Interviewer: The target is a putative antirestriction protein from Enterobacterales, or possibly one domain of it: MNTQTPAAFHVDRYVKMRFLPMLFSHDYVRAEHNVFLYASRFLSGYDGCEWEFIVLKKGGGFMQPCAAEWHFVSPDNGADLALSAEAAGLVITALVLNHRSWMYDRHDEPELCEHYCQRFRQLLAYAETHCEAAAIFRALD

The starting binder is a nanobody: QVQLQESGGGLVQPGGSLRLSCAASGSLSSILEIGWYRQPPGKQREWVATILRSGSIKYADSVKGRFAISRDNAKNTVYLQMNDLKPEDTAVYYCNAMTPGRVSWGQGTQVTVSS

Predicted starting complex, target first:
Amino acid sequence: MNTQTPAAFHVDRYVKMRFLPMLFSHDYVRAEHNVFLYASRFLSGYDGCEWEFIVLKKGGGFMQPCAAEWHFVSPDNGADLALSAEAAGLVITALVLNHRSWMYDRHDEPELCEHYCQRFRQLLAYAETHCEAAAIFRALD
Amino acid sequence: QVQLQESGGGLVQPGGSLRLSCAASGSLSSILEIGWYRQPPGKQREWVATILRSGSIKYADSVKGRFAISRDNAKNTVYLQMNDLKPEDTAVYYCNAMTPGRVSWGQGTQVTVSS
Repeated sequence: MNTQTPAAFHVDRYVKMRFLPMLFSHDYVRAEHNVFLYASRFLSGYDGCEWEFIVLKKGGGFMQPCAAEWHFVSPDNGADLALSAEAAGLVITALVLNHRSWMYDRHDEPELCEHYCQRFRQLLAYAETHCEAAAIFRALD
Repeated sequence: QVQLQESGGGLVQPGGSLRLSCAASGSLSSILEIGWYRQPPGKQREWVATILRSGSIKYADSVKGRFAISRDNAKNTVYLQMNDLKPEDTAVYYCNAMTPGRVSWGQGTQVTVSS
């Protein structure tokens, strides 16, 4: 037996209308915009691109910027890292999920807060097994 | 980085009770969420209960009415009171904490329910 179901897999654009609410709940339009803003802020040279949607076998998912190597630079924690497209997507999506979970806590939205906390935990669990885990967690630090 | 230490596990007969503790190295006010999970023998880790910083609490259906999560902010500790224990509650129990940019896990404590 050698049936390894991938831990993460791409979904096509036809399922976009189901992916974004699965990841970001009913406020997904604003959350997707946050992803683009965070990419603009932290990924050198980002000026928009088509994003891929990646579903995680154990729940949740992330958005991945177009296929390329990315340079993640953050003055907040001093990170200056080369990341694959997948690692960059993991970092950007995790930052948005974390930011918005605290935002919902501050605004007394406990159901949304819980949803985002769950998606964040799921994403980090996948990131722990990633070949670029050290860089990913440095970026998130 | 917050560190978590579980305690209170052990061997108990069906119908018995145990209280698990999850002691955090820092203030609970800096932790958005603390949850309890368990991993039964040969199975995947599963969610049990969660308490948010706001005080909001949720339970898995399998433990509702039998388990109670609570916290003591002065001691930076979260508790899981487990009553009416059944053999299927046998597992290693873990707590975790969500803080900015990170989820931290404890080392786990073994709970065994058998006659």

What does the site look like?

Designer: It is largely helical. The target's Trp102, Cys113, Cys117, Phe120 and Leu124 offer nonpolar surface, with Asn98 and the charged Asp105, Glu114, Arg121 and Asp141 around them. All three binder CDR loops reach it. Numbering is sequential along each chain, not by an antibody scheme. Every structure and binding effect here is a computational judgment of a modelled interface, not a measurement.

Interviewer: Does leucine in place of Thr99, in the binder's CDR3, improve binding?

Designer: Yes, the predicted gain is large, and this becomes the current lead. Threonine only grazes the target's Asn98 and Trp102, whereas leucine's backbone hydrogen-bonds to Asn98. The nanobody repositions: framework Tyr37 loses its bond to target Arg121, but Gln44 meets target Thr129 and Arg45 forms a salt bridge with target Glu128. The benefit may come from this reseating.

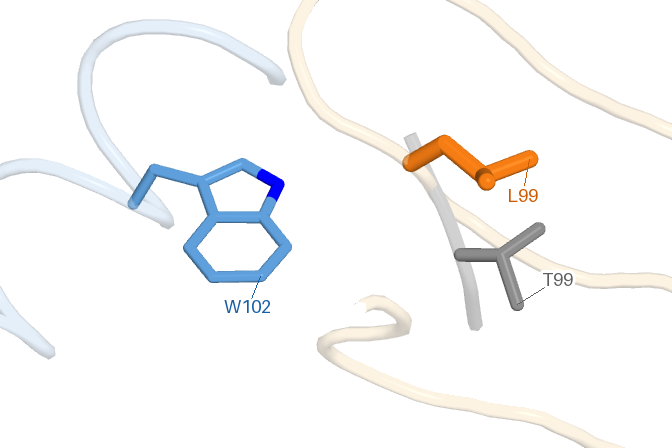
Leucine in place of Thr99 near target Trp102, with the old side chain gray, the new one orange and target residues blue. These views use one predicted model apiece and draw its polar contacts as dashes; the text goes by what most predictions agree on, which may be fewer bonds.

Interviewer: Is the interaction likely to be reinforced by asparagine for Ser56 in CDR2, with proline for Arg102 in CDR3?

Designer: No, likely badly undermined. Asn56 finds target Asp108, and Pro102 meets target Glu128 and Phe137. But arginine's contact with target Asp141 and its backbone bond to Asn98 disappear, along with framework contacts, as the binder moves. Proline has no backbone NH to donate, which may contribute.

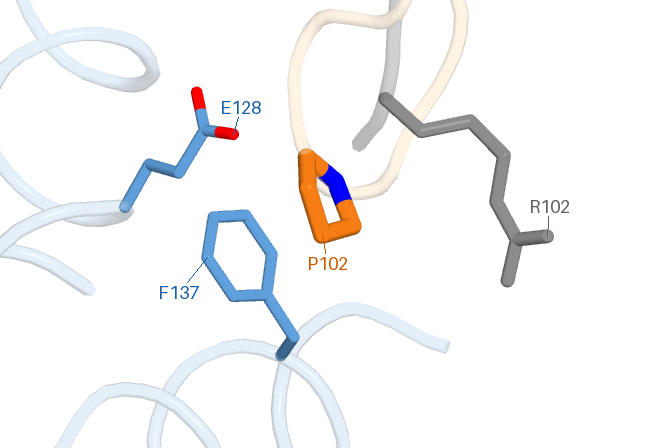
Proline in place of Arg102 near target Glu128 and Phe137, with the old binder laid onto the new pose.

Interviewer: What happens with glutamate in place of Pro100, in CDR3?

Designer: Predicted binding stays about level, so the lead is unchanged. Glutamate keeps proline's contact with target Trp102 and adds a salt bridge to Arg106. Other CDR3 contacts with the target's Cys117, Asn98 and Phe137 drop away, perhaps cancelling the gain.

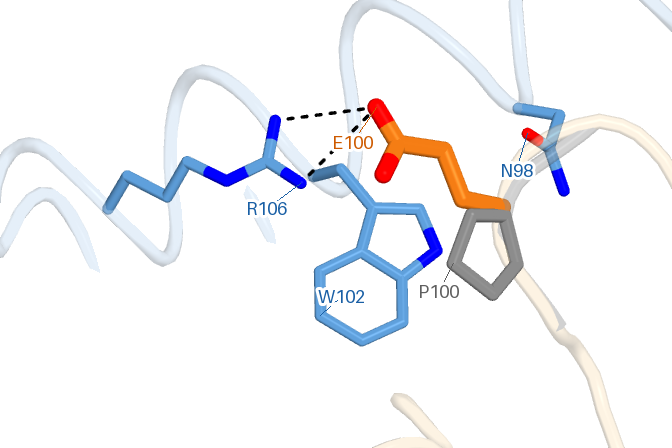
Glutamate in place of Pro100, with target Asn98, Trp102 and Arg106.

Interviewer: Does methionine for Thr50 with proline for Leu52, both in CDR2, bind less well than the current lead?

Designer: Yes, far less well in the prediction. Methionine lies against target Arg121 as threonine does, while proline gives up leucine's light touch on target Glu114 and Cys117. Binder Glu33 and Met98 also lose packing. Proline may distort the loop, though the swaps aren't separated.

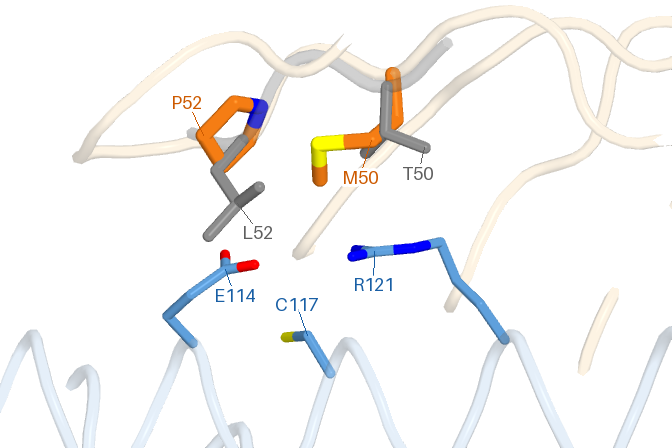
Methionine for Thr50 and proline for Leu52, with target Glu114, Cys117 and Arg121.

Interviewer: Do valine for Leu99 and tryptophan for Pro100 improve binding?

Designer: No, predicted binding is worse. Tryptophan adds target His99 to the Trp102 contact, but valine loses the backbone bond to target Asn98. The binder shifts, giving up framework contacts and bringing its Glu33 near target Glu114, where the like charges probably repel.

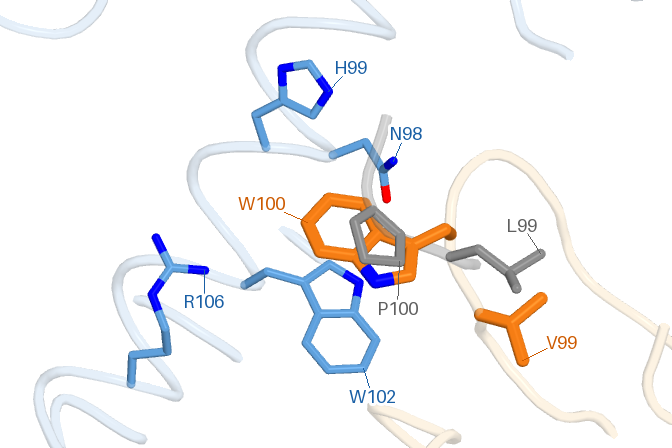
Valine for Leu99 and tryptophan for Pro100, with target Asn98, His99 and Trp102.

Interviewer: Is the interaction reinforced by tyrosine for Leu32 in CDR1, with glutamine for Gly101 in CDR3?

Designer: No, likely severely undermined, and no reliable binding arrangement emerges. In the lead, Leu32 nestles among the target's Ser101, Trp102, Asp105, Cys113 and Cys117, while Gly101's backbone bonds to target Asn98. Either larger side chain could be short of room.

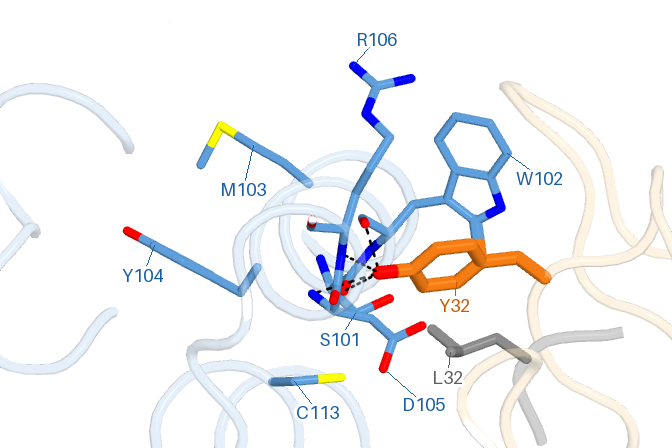
Tyrosine in place of Leu32, with target Ser101, Trp102, Asp105 and Cys113.

Interviewer: What happens with tyrosine for Met98 and leucine for Val103, both in CDR3?

Designer: Binding likely falls sharply. Tyrosine keeps much of methionine's packing and hydrogen-bonds to target Asn98 and Ser101. Leucine still meets target Phe120 and Leu124, but loses valine's Phe137 contact and backbone pairing with Leu140. The new bonds apparently cannot offset a displaced loop.

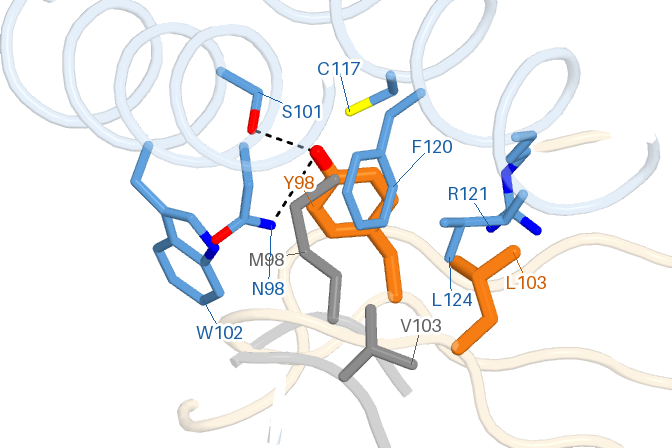
Tyrosine for Met98 and leucine for Val103, with target Asn98, Ser101, Phe120 and Leu124.

Interviewer: Does phenylalanine for Leu32 with tyrosine for Leu52 bind less well?

Designer: Yes, it is predicted to be much weaker, and its placement is uncertain. Both leucines lie near target Cys117, so rings may crowd that surface, but I can't say which matters more.

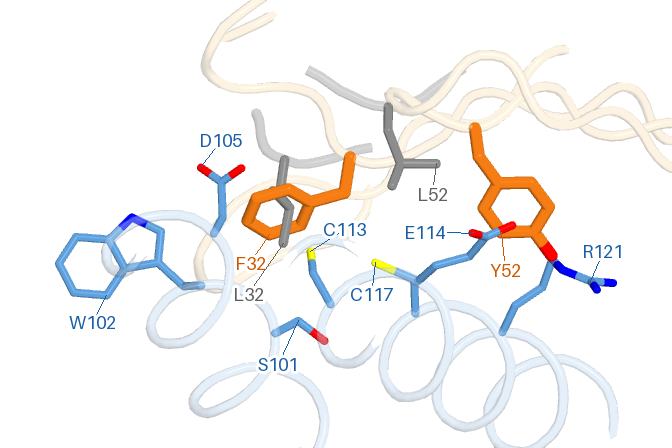
Phenylalanine for Leu32 and tyrosine for Leu52, with target Trp102, Glu114 and Cys117.

Interviewer: Does threonine for Leu99, with glutamate for Pro100, improve binding?

Designer: No, the prediction is worse. Glutamate again pairs with target Arg106, and threonine's backbone bonds to target Asn98 and Trp102, but binder Met98 loses packing. Since the glutamate alone is neutral, the cost seems to come from giving up leucine, whose advantage must involve more than a backbone bond.

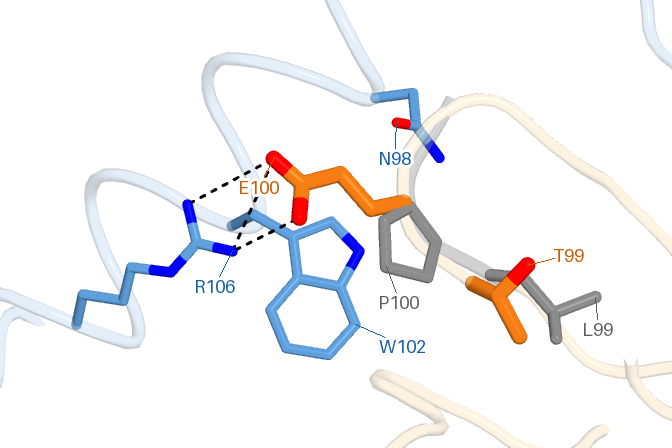
Threonine for Leu99 and glutamate for Pro100, with target Asn98, Trp102 and Arg106.

Interviewer: Is the interaction reinforced by leucine for Glu33 in CDR1, with proline for Arg53 in CDR2?

Designer: No, likely greatly undermined, with no dependable docking. The swaps remove the charges behind two salt bridges, Glu33 to target Arg121 and Arg53 to target Asp105, and proline also constrains the backbone. This variant alone can't apportion the loss.

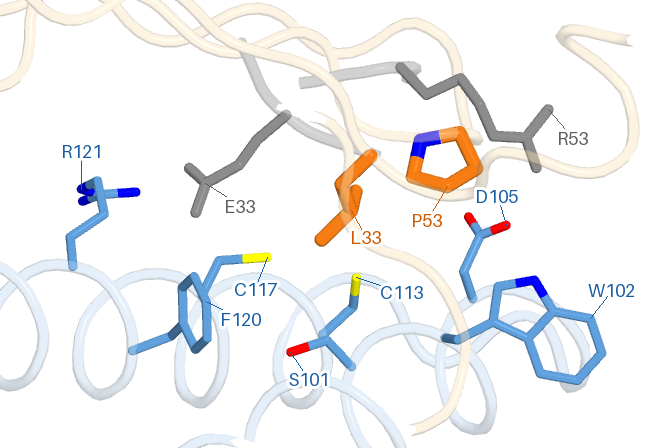
Leucine for Glu33 and proline for Arg53, with target Asp105, Cys117 and Arg121.

Interviewer: What happens with just arginine in place of Leu32?

Designer: Binding likely drops steeply, and the model cannot place the binder with confidence. Target Asp105 might seem a natural partner, but the pocket between Trp102 and the cysteines apparently suits a compact nonpolar group better than a long, charged one.

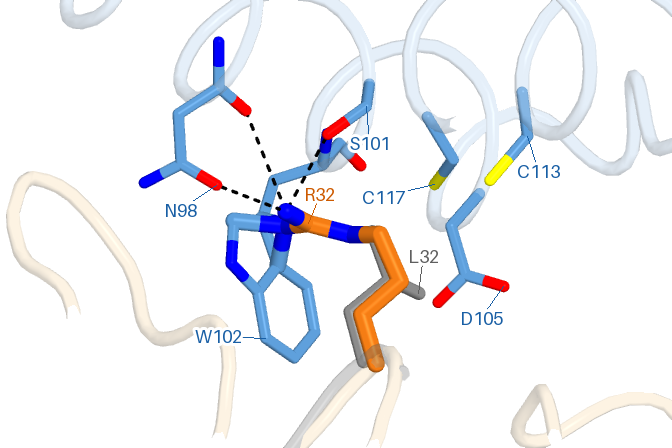
Arginine in place of Leu32, with target Trp102, Asp105, Cys113 and Cys117.

Interviewer: Does that arginine, together with asparagine for Ser30 in CDR1, bind less well than the current lead?

Designer: Yes, far less well by prediction, again without a settled position. Ser30 only brushes target Trp102, and changing it offers no rescue. Arginine alone is enough to produce this result.

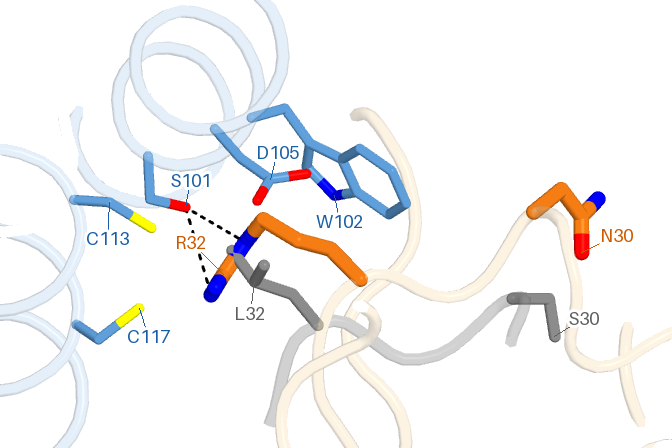
Asparagine for Ser30 and arginine for Leu32, with target Ser101, Trp102 and Asp105.

Interviewer: Does threonine in place of Gly101 improve binding?

Designer: No, predicted binding is much worse. Threonine keeps the backbone bond to target Asn98 and adds a bond to Leu140's backbone, yet framework Gln44, Arg45 and Trp47 lose target contacts. Glycine's small size or flexibility may let the loop and framework sit down together.

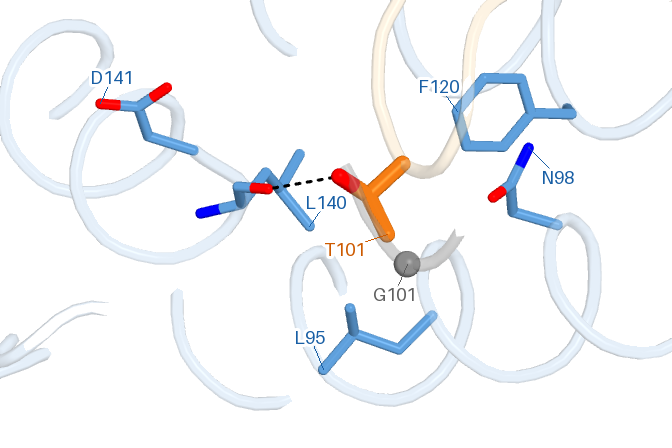
Threonine in place of Gly101, with target Leu95, Asn98 and Leu140.

Interviewer: Is the interaction reinforced by leucine for Met98 and tyrosine for Leu99?

Designer: No, likely heavily undermined. Leu98 retains target Asn98 and Phe120 but misses Ser101 and Cys117, which methionine reaches. Tyr99 keeps the backbone bond, while binder Val103 leaves target Phe137. Methionine's unbranched chain may fit better, though tyrosine could share the cost.

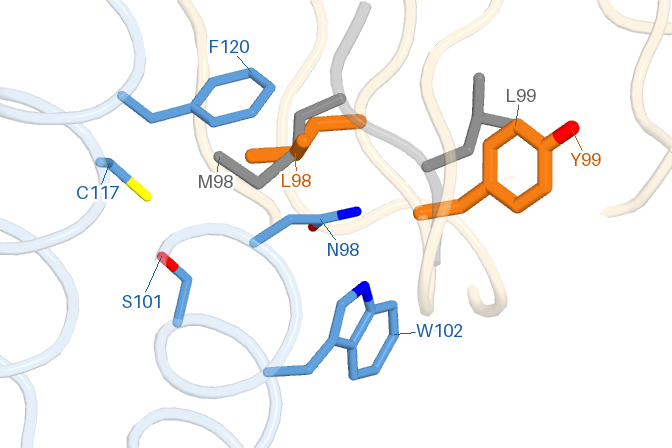
Leucine for Met98 and tyrosine for Leu99, with target Asn98, Ser101, Cys117 and Phe120.

Interviewer: What happens with tryptophan for Met98 and tyrosine for Leu99?

Designer: Binding likely goes far down, and no trustworthy complex emerges. With the same tyrosine, leucine at 98 still docks, so tryptophan is probably too bulky for the space by target Cys117 and Phe120.

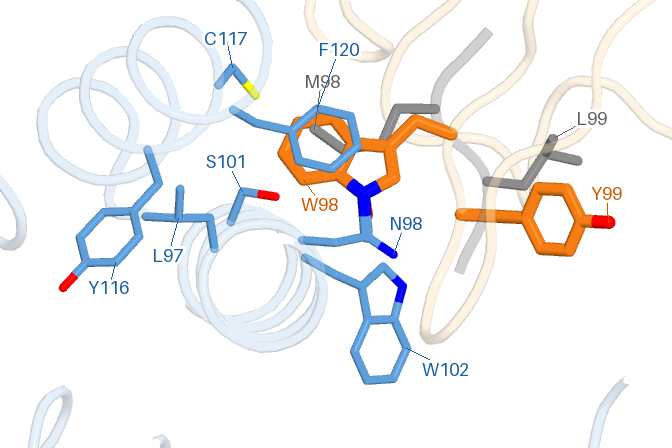
Tryptophan for Met98 and tyrosine for Leu99, with target Asn98, Cys117 and Phe120.

Interviewer: Does asparagine for Lys58 in CDR2, with histidine for Arg102, bind less well?

Designer: No, it is predicted to bind better, and becomes the current lead. Asparagine hydrogen-bonds to target Glu114, which lysine rests against. Histidine preserves arginine's Asp141 contact and backbone bond to target Asn98. Binder Arg53 gains target Trp102, while Met98 loses Cys117. These small changes don't clearly explain the gain or credit either swap.

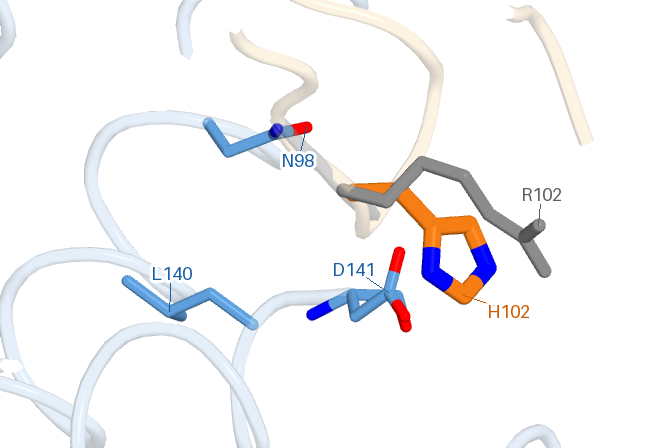
Histidine in place of Arg102, with target Asn98, Leu140 and Asp141.

Interviewer: Do valine for Met98 and leucine for Pro100 improve on that lead?

Designer: No, predicted binding is far worse. Valine keeps only target Phe120, losing Asn98 and Ser101. Leucine adds target His99 alongside Trp102, but binder His102 loses its backbone bond and CDR1 sheds contacts. Valine may be too short to fill methionine's space.

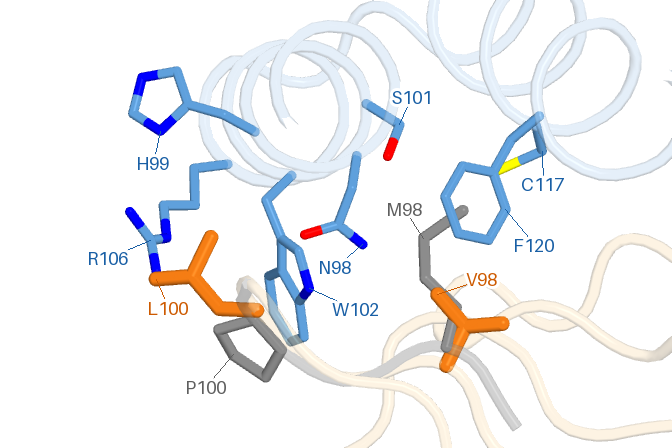
Valine for Met98 and leucine for Pro100, with target Asn98, His99, Trp102 and Phe120.

Interviewer: Is the interaction reinforced by leucine for Glu33, with isoleucine for Val103?

Designer: Yes, likely reinforced, and both swaps are kept. Leu33 stays against target Cys117 without the Arg121 salt bridge. Isoleucine, branched near the backbone like valine, keeps target Phe120, Phe137 and the Leu140 backbone pairing, and reaches Leu124 too. Framework Tyr37 and Gln44 gain contacts around target Glu128. Better nonpolar filling may help, though neither swap is isolated. The bridge seems dispensable, which casts suspicion on proline in the earlier Leu33 and Pro53 variant.

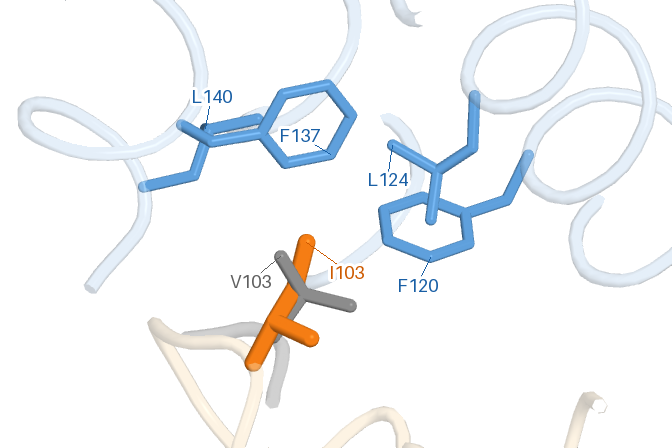
Isoleucine in place of Val103, with target Phe120, Leu124, Phe137 and Leu140.

Interviewer: Which design comes out best overall?

Designer: That one, with Leu33, Asn58, Leu99, His102 and Ile103. Its modelled interface is confident, and its predicted binding is far better than the start's.

Its sequence is: QVQLQESGGGLVQPGGSLRLSCAASGSLSSILLIGWYRQPPGKQREWVATILRSGSINYADSVKGRFAISRDNAKNTVYLQMNDLKPEDTAVYYCNAMLPGHISWGQGTQVTVSS

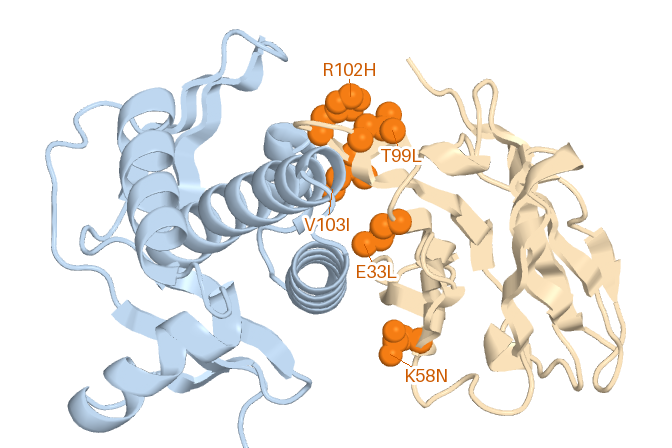
The whole final complex, with the target pale blue, the binder pale orange and side chains that differ from the start as orange spheres.

Interviewer: What does this target want from a binder?

Designer: The predictions favor closely fitted nonpolar side chains: leucine at 32 between the target's Trp102 and cysteines, flexible methionine at 98 against Phe120, and isoleucine or valine at 103 beside Phe137 and Leu140. In CDR3 they favor leucine at 99, glycine at 101, and a residue at 102, such as histidine, that keeps the backbone bond to target Asn98.

Around that core, the best model has binder Arg53 paired with target Asp105, small polar CDR2 residues bonding to target Glu114, Gln118 and Arg121, and framework Tyr37, Gln44 and Arg45 gathered at target Glu128.

The predictions disfavor arginine at 32 and threonine at 101. Rings at 32 or 98, shorter branched residues at 98, and prolines at 52, 53 or 102 also look risky, though they appear only in paired swaps. An added hydrogen bond or salt bridge brings no predicted benefit when the surrounding fit is lost.